# Side-chain swaps in a minibinder against a bacterial mRNA interferase

The starting design was an 84-residue helical minibinder that rested its second and fourth helices against a bacterial mRNA interferase.

Target sequence: MRRRWALLEADLGHPHGHEQGFLRPVLVISNEAFNQASGLLTVVPATSVKPDRRPHPFEVFLPAGAAGNPLDSILLPHQIRTIAAHRIRRLCGRLTDRQLRHEVADKVLRHLEFLDLLGLDEEP

Starting binder sequence: MKKKLIKEFVEAVEKEFENDEITIEEIAQPLKQFLKNAKKQGMTLEELIEMLEELPELKGISADMRVFIELLIEAIKARLKKKQ

Co-folded model of the target and the binder:
Amino acid sequence: MRRRWALLEADLGHPHGHEQGFLRPVLVISNEAFNQASGLLTVVPATSVKPDRRPHPFEVFLPAGAAGNPLDSILLPHQIRTIAAHRIRRLCGRLTDRQLRHEVADKVLRHLEFLDLLGLDEEP
Amino acid sequence: MKKKLIKEFVEAVEKEFENDEITIEEIAQPLKQFLKNAKKQGMTLEELIEMLEELPELKGISADMRVFIELLIEAIKARLKKKQ
Repeated sequence: MRRRWALLEADLGHPHGHEQGFLRPVLVISNEAFNQASGLLTVVPATSVKPDRRPHPFEVFLPAGAAGNPLDSILLPHQIRTIAAHRIRRLCGRLTDRQLRHEVADKVLRHLEFLDLLGLDEEP
Repeated sequence: MKKKLIKEFVEAVEKEFENDEITIEEIAQPLKQFLKNAKKQGMTLEELIEMLEELPELKGISADMRVFIELLIEAIKARLKKKQ
């Protein structure tokens, strides 16, 4: 099963003594060959939000249902991280919207300042 | 030219992974230097994609670096498509 672009619930809680830690939705952006070979996933965390929360320019708005998320959410590309696959608890759904996929990728690259080095600062 | 760029990238990656604690920003630096050097040599975006596609096959490339390379290739391809 391919996990790239899947929204998953991951246990990001204490390494210490708890069966359940803090569960967060995370969007998988690493390729599936790597995911299977390494036992790792590179992910962008998400948080659910109330209607008056506006995304910052470095965030990506994820409407309810867009990746199986039950509530409007915000993806946090600047908090990209790699986690062990054994921390995954369940599948929420998949992000299929190609424009949102590009937006997530773009904001990861902007956070790390890759696009300005190539003169590619304009929006896709 | 291309061989020199790849050699310098590999050397920078190897030097960074001698550190016990490395941030995502530090992981990104060898790739940023590679891009800067490729730009100085006047590489086209198409040539850059070809070289970037070779980098993940190199030994010692971290998970985060592989993701950055893949995202970058996708971003460049998307912009080349818009020029149609």

All structures and binding effects described here were computed, not measured.

Binder helix 2 laid Ala28, Leu31 and Leu35 against target Phe114, while its Lys32 formed a salt bridge with target Glu113. Helix 4 ran from target Phe34, across a nonpolar surface including Ile29, Val108 and Leu109, to the C-terminal tail. Each step altered the binder and was compared with the template, the best design up to that point.

## 1. Phe68 to Ile

Swapping Phe68 to Ile increased predicted affinity, and the variant became the template. Both side chains packed from helix 4 against target Leu112 and Phe114. Elsewhere, binder Glu25 reached target Leu112 and binder Arg79 reached target Pro124, while binder Leu48 lost target Leu118. The smaller, branched side chain may have let the surfaces settle together better.

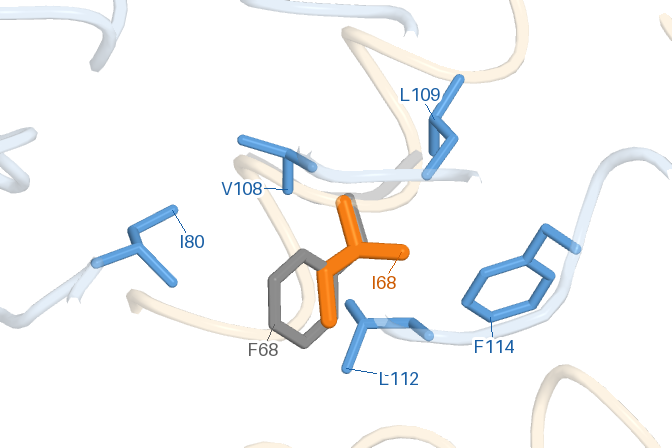
Phe68 to Ile near target Leu112 and Phe114, with the old side chain gray, the new one orange and target residues blue. Here and below, any dashes link polar atoms that lie close in one sampled model; the description keeps to bonds found in a majority of the models.

## 2. Ala63 to Lys

Ala63 to Lys, in helix 4, was disfavored by the calculation. Alanine had rested on target Phe34, whereas lysine lay against target Ser38 and Leu40. Those contacts may have been poor compensation for leaving the aromatic ring.

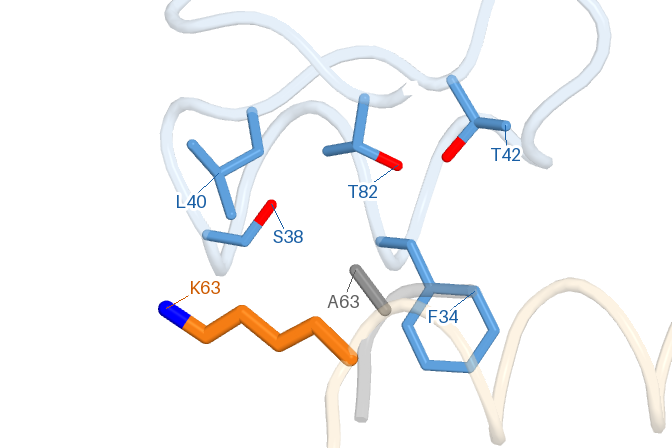
Ala63 to Lys beside target Phe34, Ser38 and Leu40.

## 3. Leu48 to Phe and Ile76 to Phe

With Leu48 to Phe and Ile76 to Phe together, predicted affinity was far lower. In helix 3, Leu48 had only grazed target Leu118, and its replacement made no lasting contact. Phe76, in helix 4, kept target Leu118 and added Leu120, but binder Arg66 and Arg79 lost their packing on target Phe34 and Pro124, respectively. Crowding was plausible, though neither swap could be blamed individually.

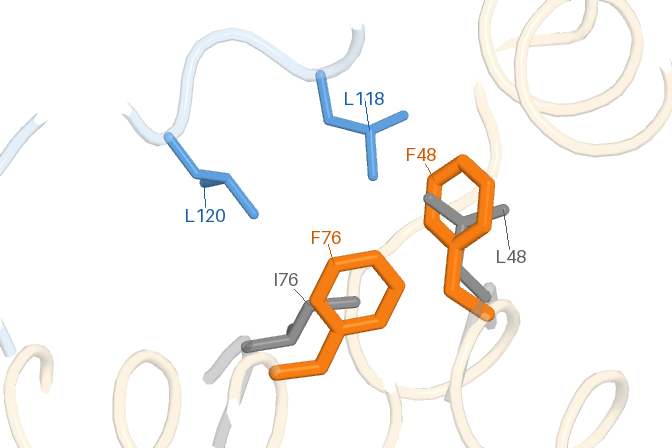
Leu48 to Phe and Ile76 to Phe, with target Leu118 and Leu120.

## 4. Ile76 to Ala

Predicted affinity decreased when Ile76 was changed to Ala. Isoleucine had packed against target Leu118, but alanine merely brushed target Leu120. A methyl group was probably too short to cover this nonpolar patch.

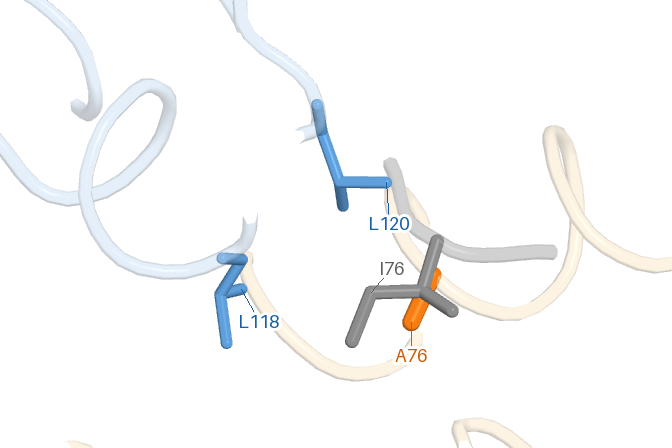
Ile76 to Ala near target Leu118 and Leu120.

## 5. Leu72 to Phe

Leu72 to Phe was predicted to be severely damaging. Leucine had sat in helix 4 among target Leu109, Phe114 and Leu118, and the variant could not be placed reliably on the target. A rigid ring may not have fitted that enclosed space.

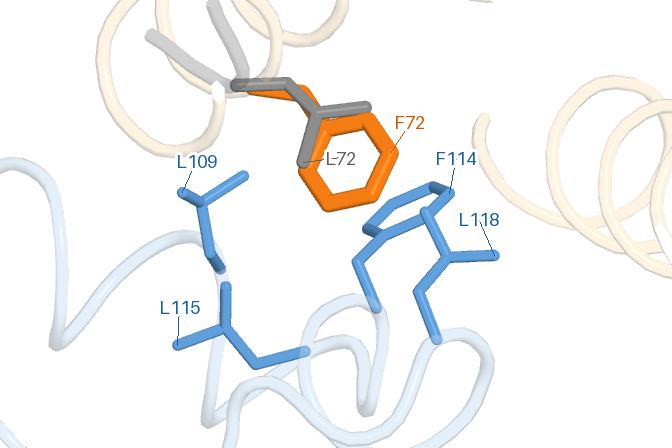
Leu72 to Phe amid target Leu109, Phe114 and Leu118.

## 6. Leu31 to Phe

Changing Leu31 to Phe in helix 2 lowered predicted affinity. Either residue packed on target Phe114. Binder Leu48 regained target Leu118, but binder Leu72 lost target Phe114 and binder Arg66 lost target Phe34, suggesting that the extra bulk disturbed existing packing.

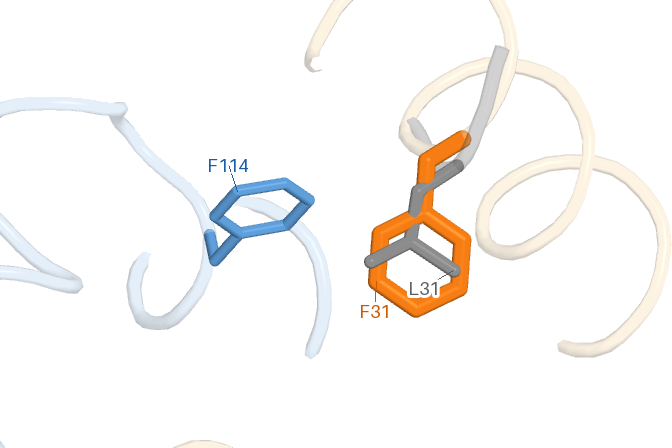
Leu31 to Phe against target Phe114.

## 7. Leu71 to Phe

Leu71 to Phe was favored by the calculation and entered the template. The ring, on helix 4, retained leucine's contacts with target Ala105, Val108 and Leu109 and extended to Trp5 and Ile29, apparently filling a hydrophobic pocket more completely. Binder Asp64 gained a hydrogen bond to target Thr42, while binder Glu74 lost its salt bridge to target Arg4.

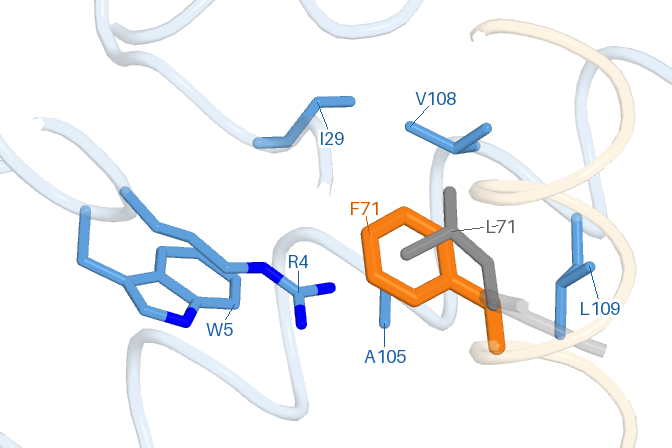
Leu71 to Phe among target Trp5, Ile29, Ala105, Val108 and Leu109.

## 8. Lys32 to Arg and Phe71 to Asn

Combining Lys32 to Arg with Phe71 to Asn decreased predicted affinity sharply. No dependable binding arrangement emerged. Lys32 had paired with target Glu113 and hydrogen-bonded to the backbone of target Leu112, and Phe71 had occupied the hydrophobic pocket. A small polar amide seemed ill suited to that pocket, but the swaps were not tested separately.

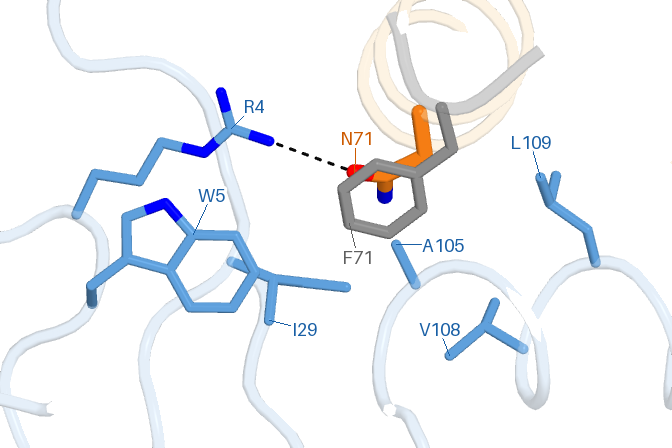
Phe71 to Asn, with target Trp5, Ile29, Val108 and Leu109.

## 9. Ala63 to Arg

Ala63 to Arg was predicted to be tolerated, with little change, and the template kept alanine. Unlike lysine, arginine stayed on target Phe34, also touching Ser30 and Leu40 and hydrogen-bonding to Thr42. Binder Glu70 lost its hydrogen bond to target Asn31, which may have offset those gains.

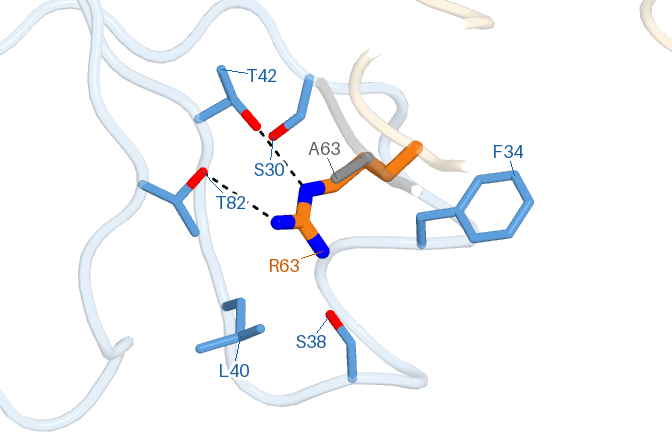
Ala63 to Arg near target Ser30, Phe34, Leu40 and Thr42.

## 10. Arg66 to Tyr

Predicted affinity was higher after Arg66 to Tyr, which was carried forward. Arginine had only skimmed target Phe34 from helix 4, whereas tyrosine packed against both Phe34 and Asn31. Its flat ring probably covered this patch well enough to outweigh the loss of the hydrogen bond from binder Glu70 to target Asn31.

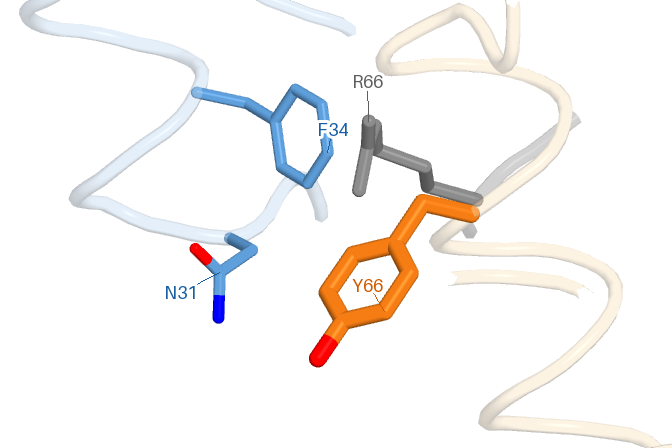
Arg66 to Tyr beside target Asn31 and Phe34.

## 11. Phe71 to Trp

The calculation disfavored Phe71 to Trp. Tryptophan kept the pocket contacts except target Trp5, while binder Tyr66 lost target Phe34 and binder Lys32 no longer packed on target Glu113. The larger ring system may have shifted the binder's seating.

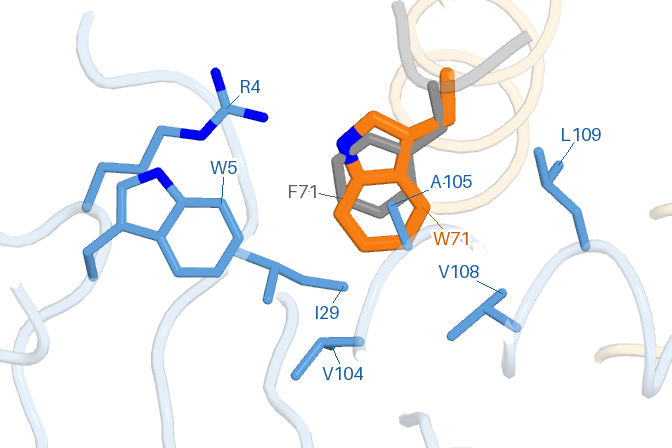
Phe71 to Trp among target Trp5, Ile29, Ala105, Val108 and Leu109.

## 12. Lys36 to Pro and Lys39 to Glu

Lys36 to Pro with Lys39 to Glu was predicted to be highly damaging. In helix 2, Lys36 had lain against target Leu117 and Lys39 had hydrogen-bonded to that residue's backbone. The variant's position on the target was uncertain. Proline can break a helix and glutamate cannot donate a hydrogen bond to a carbonyl, so either could have contributed.

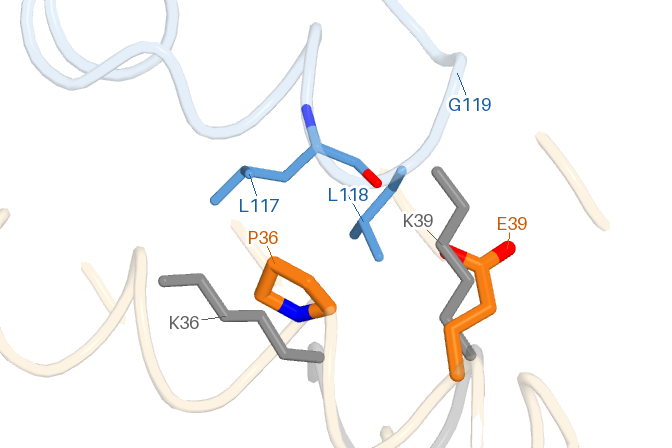
Lys36 to Pro and Lys39 to Glu near target Leu117 and Leu118.

## 13. Ala63 to Arg and Phe71 to Trp

Pairing Ala63 to Arg with Phe71 to Trp gave far lower predicted affinity. Arg63 touched only target Phe34, as alanine had, and Trp71 kept all of phenylalanine's partners, including target Trp5. The contacts therefore did not explain why the drop exceeded that for tryptophan alone.

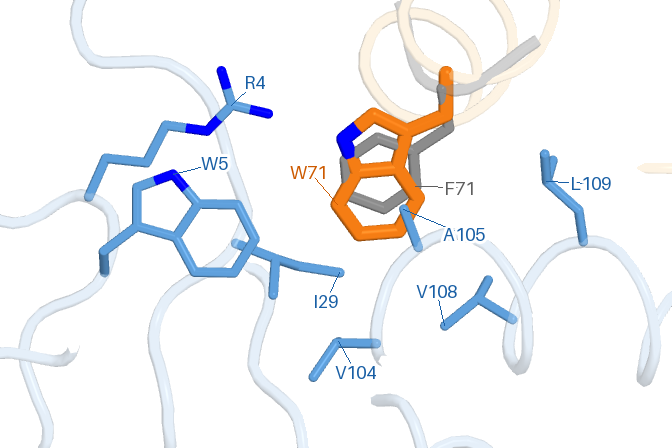
Phe71 to Trp, with target Trp5, Ile29, Val108 and Leu109.

## 14. Arg79 to Tyr

Arg79 to Tyr left predicted affinity essentially unchanged and was not adopted. From helix 4, arginine had formed a salt bridge with target Asp106, hydrogen-bonded to the backbone of target Leu120 and Glu122, and packed on Leu120 and Pro124. Tyrosine kept only the Leu120 packing. Relief of repulsion from nearby target Arg110 may have balanced the losses.

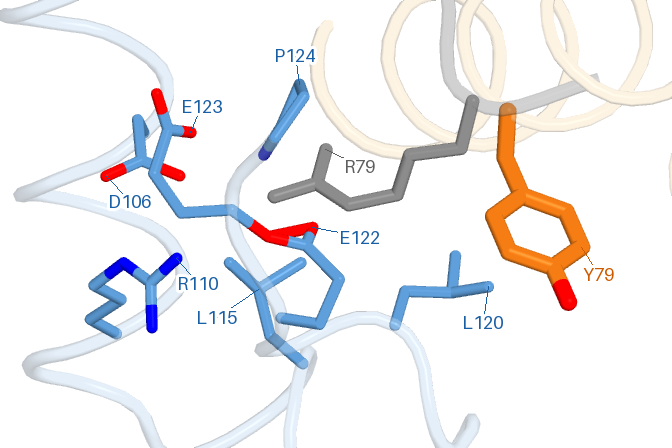
Arg79 to Tyr near target Asp106, Arg110, Leu120 and Pro124.

## 15. Phe71 to Leu

Returning Phe71 to Leu decreased predicted affinity. Leucine held target Ala105, Val108 and Leu109 but fell short of Trp5 and Ile29, and binder Asp64 lost its hydrogen bond to target Thr42. Binder Glu70 recovered its bond to target Asn31, evidently without making up the difference. Together with step 11, this suggested that phenylalanine best matched the pocket's size.

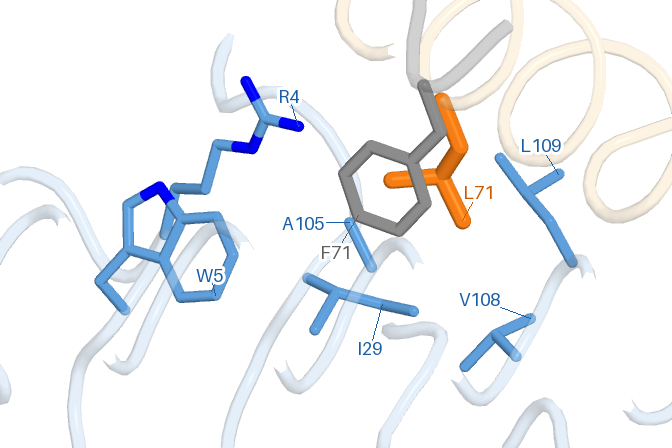
Phe71 to Leu among target Trp5, Ile29, Ala105, Val108 and Leu109.

## 16. Lys39 to Arg and Ala75 to Ile

Lys39 to Arg together with Ala75 to Ile was predicted to be advantageous, and both joined the template. Position 39 traded its hydrogen bond to the backbone of target Leu117 for packing on Leu118. In helix 4, Ala75 had scarcely reached target Leu109 and Leu115, whereas isoleucine packed on His102, Ala105, Asp106 and Leu109. Filling that gap was a plausible benefit, although neither swap was isolated.

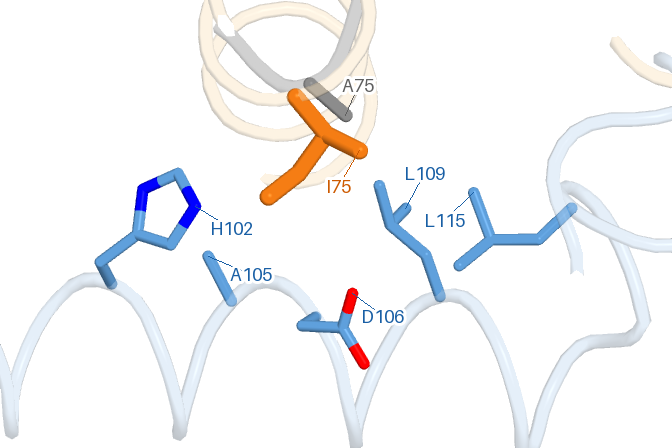
Ala75 to Ile against target His102, Ala105, Asp106 and Leu109.

## 17. Lys36 to Arg

Lys36 to Arg made no appreciable difference to predicted affinity, so lysine stayed. Arginine turned a glancing contact with target Leu117 into steadier packing while preserving the charge. This peripheral contact probably contributed little.

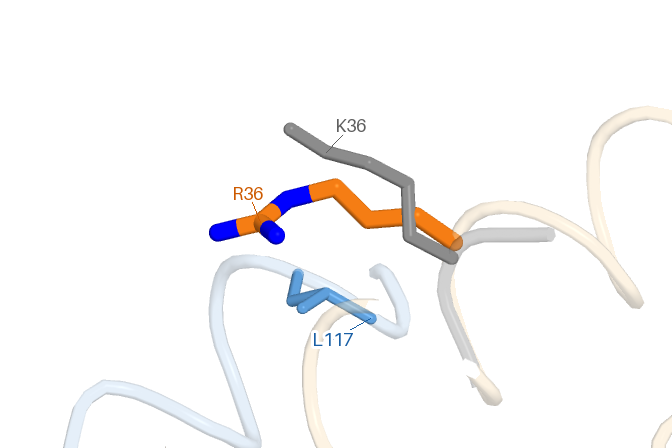
Lys36 to Arg beside target Leu117.

## 18. Ile75 to Tyr

Ile75 to Tyr was strongly disfavored by the calculation. Tyrosine left target Ala105, reached Leu115 and Leu120, and hydrogen-bonded to Asp106. Meanwhile, binder Arg79 lost its salt bridge to target Asp106, and binder Glu74 lost its hydrogen bond to target His102. The long ring may have crowded these neighbors away from their partners.

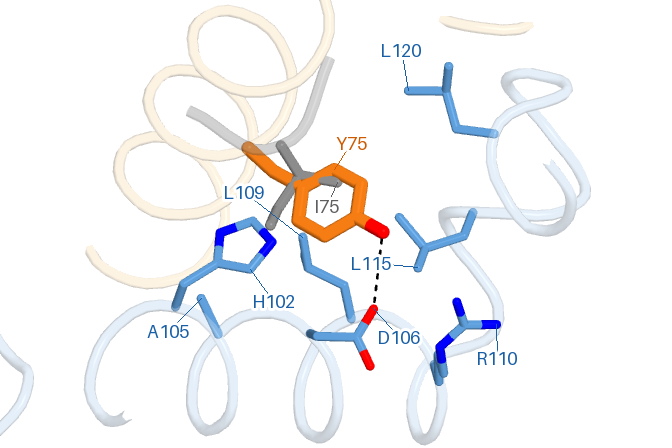
Ile75 to Tyr near target His102, Asp106, Leu115 and Leu120.

## The final design and what the target wants

The best design came from step 16 and carried Lys39 to Arg, Arg66 to Tyr, Phe68 to Ile, Leu71 to Phe and Ala75 to Ile. Its predicted affinity was far higher than that of the starting design, and its interface was modelled with confidence.

Final binder sequence: MKKKLIKEFVEAVEKEFENDEITIEEIAQPLKQFLKNARKQGMTLEELIEMLEELPELKGISADMYVIIEFLIEIIKARLKKKQ

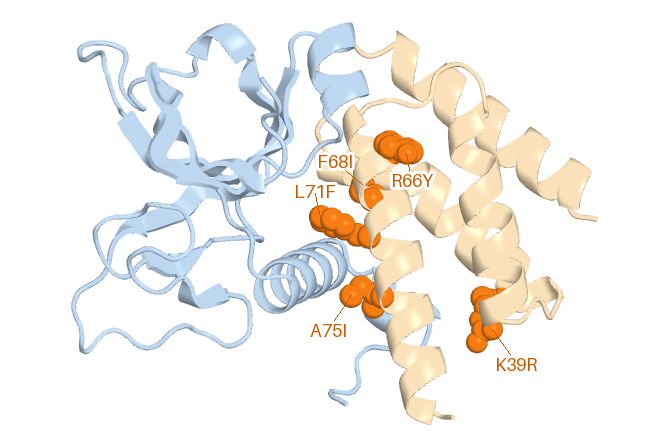
The final complex, with the target pale blue, the binder pale orange and side chains that differ from the start as orange spheres.

The predictions favored a hydrophobic binder face with each side chain sized to its site. Around target Phe114 and Leu118, that meant aliphatic residues: Leu31, Ile68, Leu72 and Ile76. Aromatic rings were favored at binder position 71, where phenylalanine reached target Trp5 and Ile29, and at 66, where tyrosine covered target Asn31 and Phe34. Ile75, adopted alongside Arg39, fitted against the target helix bearing Ala105 and Leu109.

At the polar edges, binder Lys32 kept its salt bridge to target Glu113, and binder Asp64 bonded to target Thr42 and Thr82, though neither was tested alone. Arginine at 36 or 63 and tyrosine at 79 brought no predicted gain.

The predictions argued against phenylalanine at binder positions 31 and 72, tyrosine at 75, tryptophan or leucine at 71, alanine at 76 and lysine at 63. Asparagine in the hydrophobic pocket and proline in helix 2 also looked risky, although each appeared only in a paired swap. Overall, the calculation favored filling open nonpolar space without displacing neighboring contacts.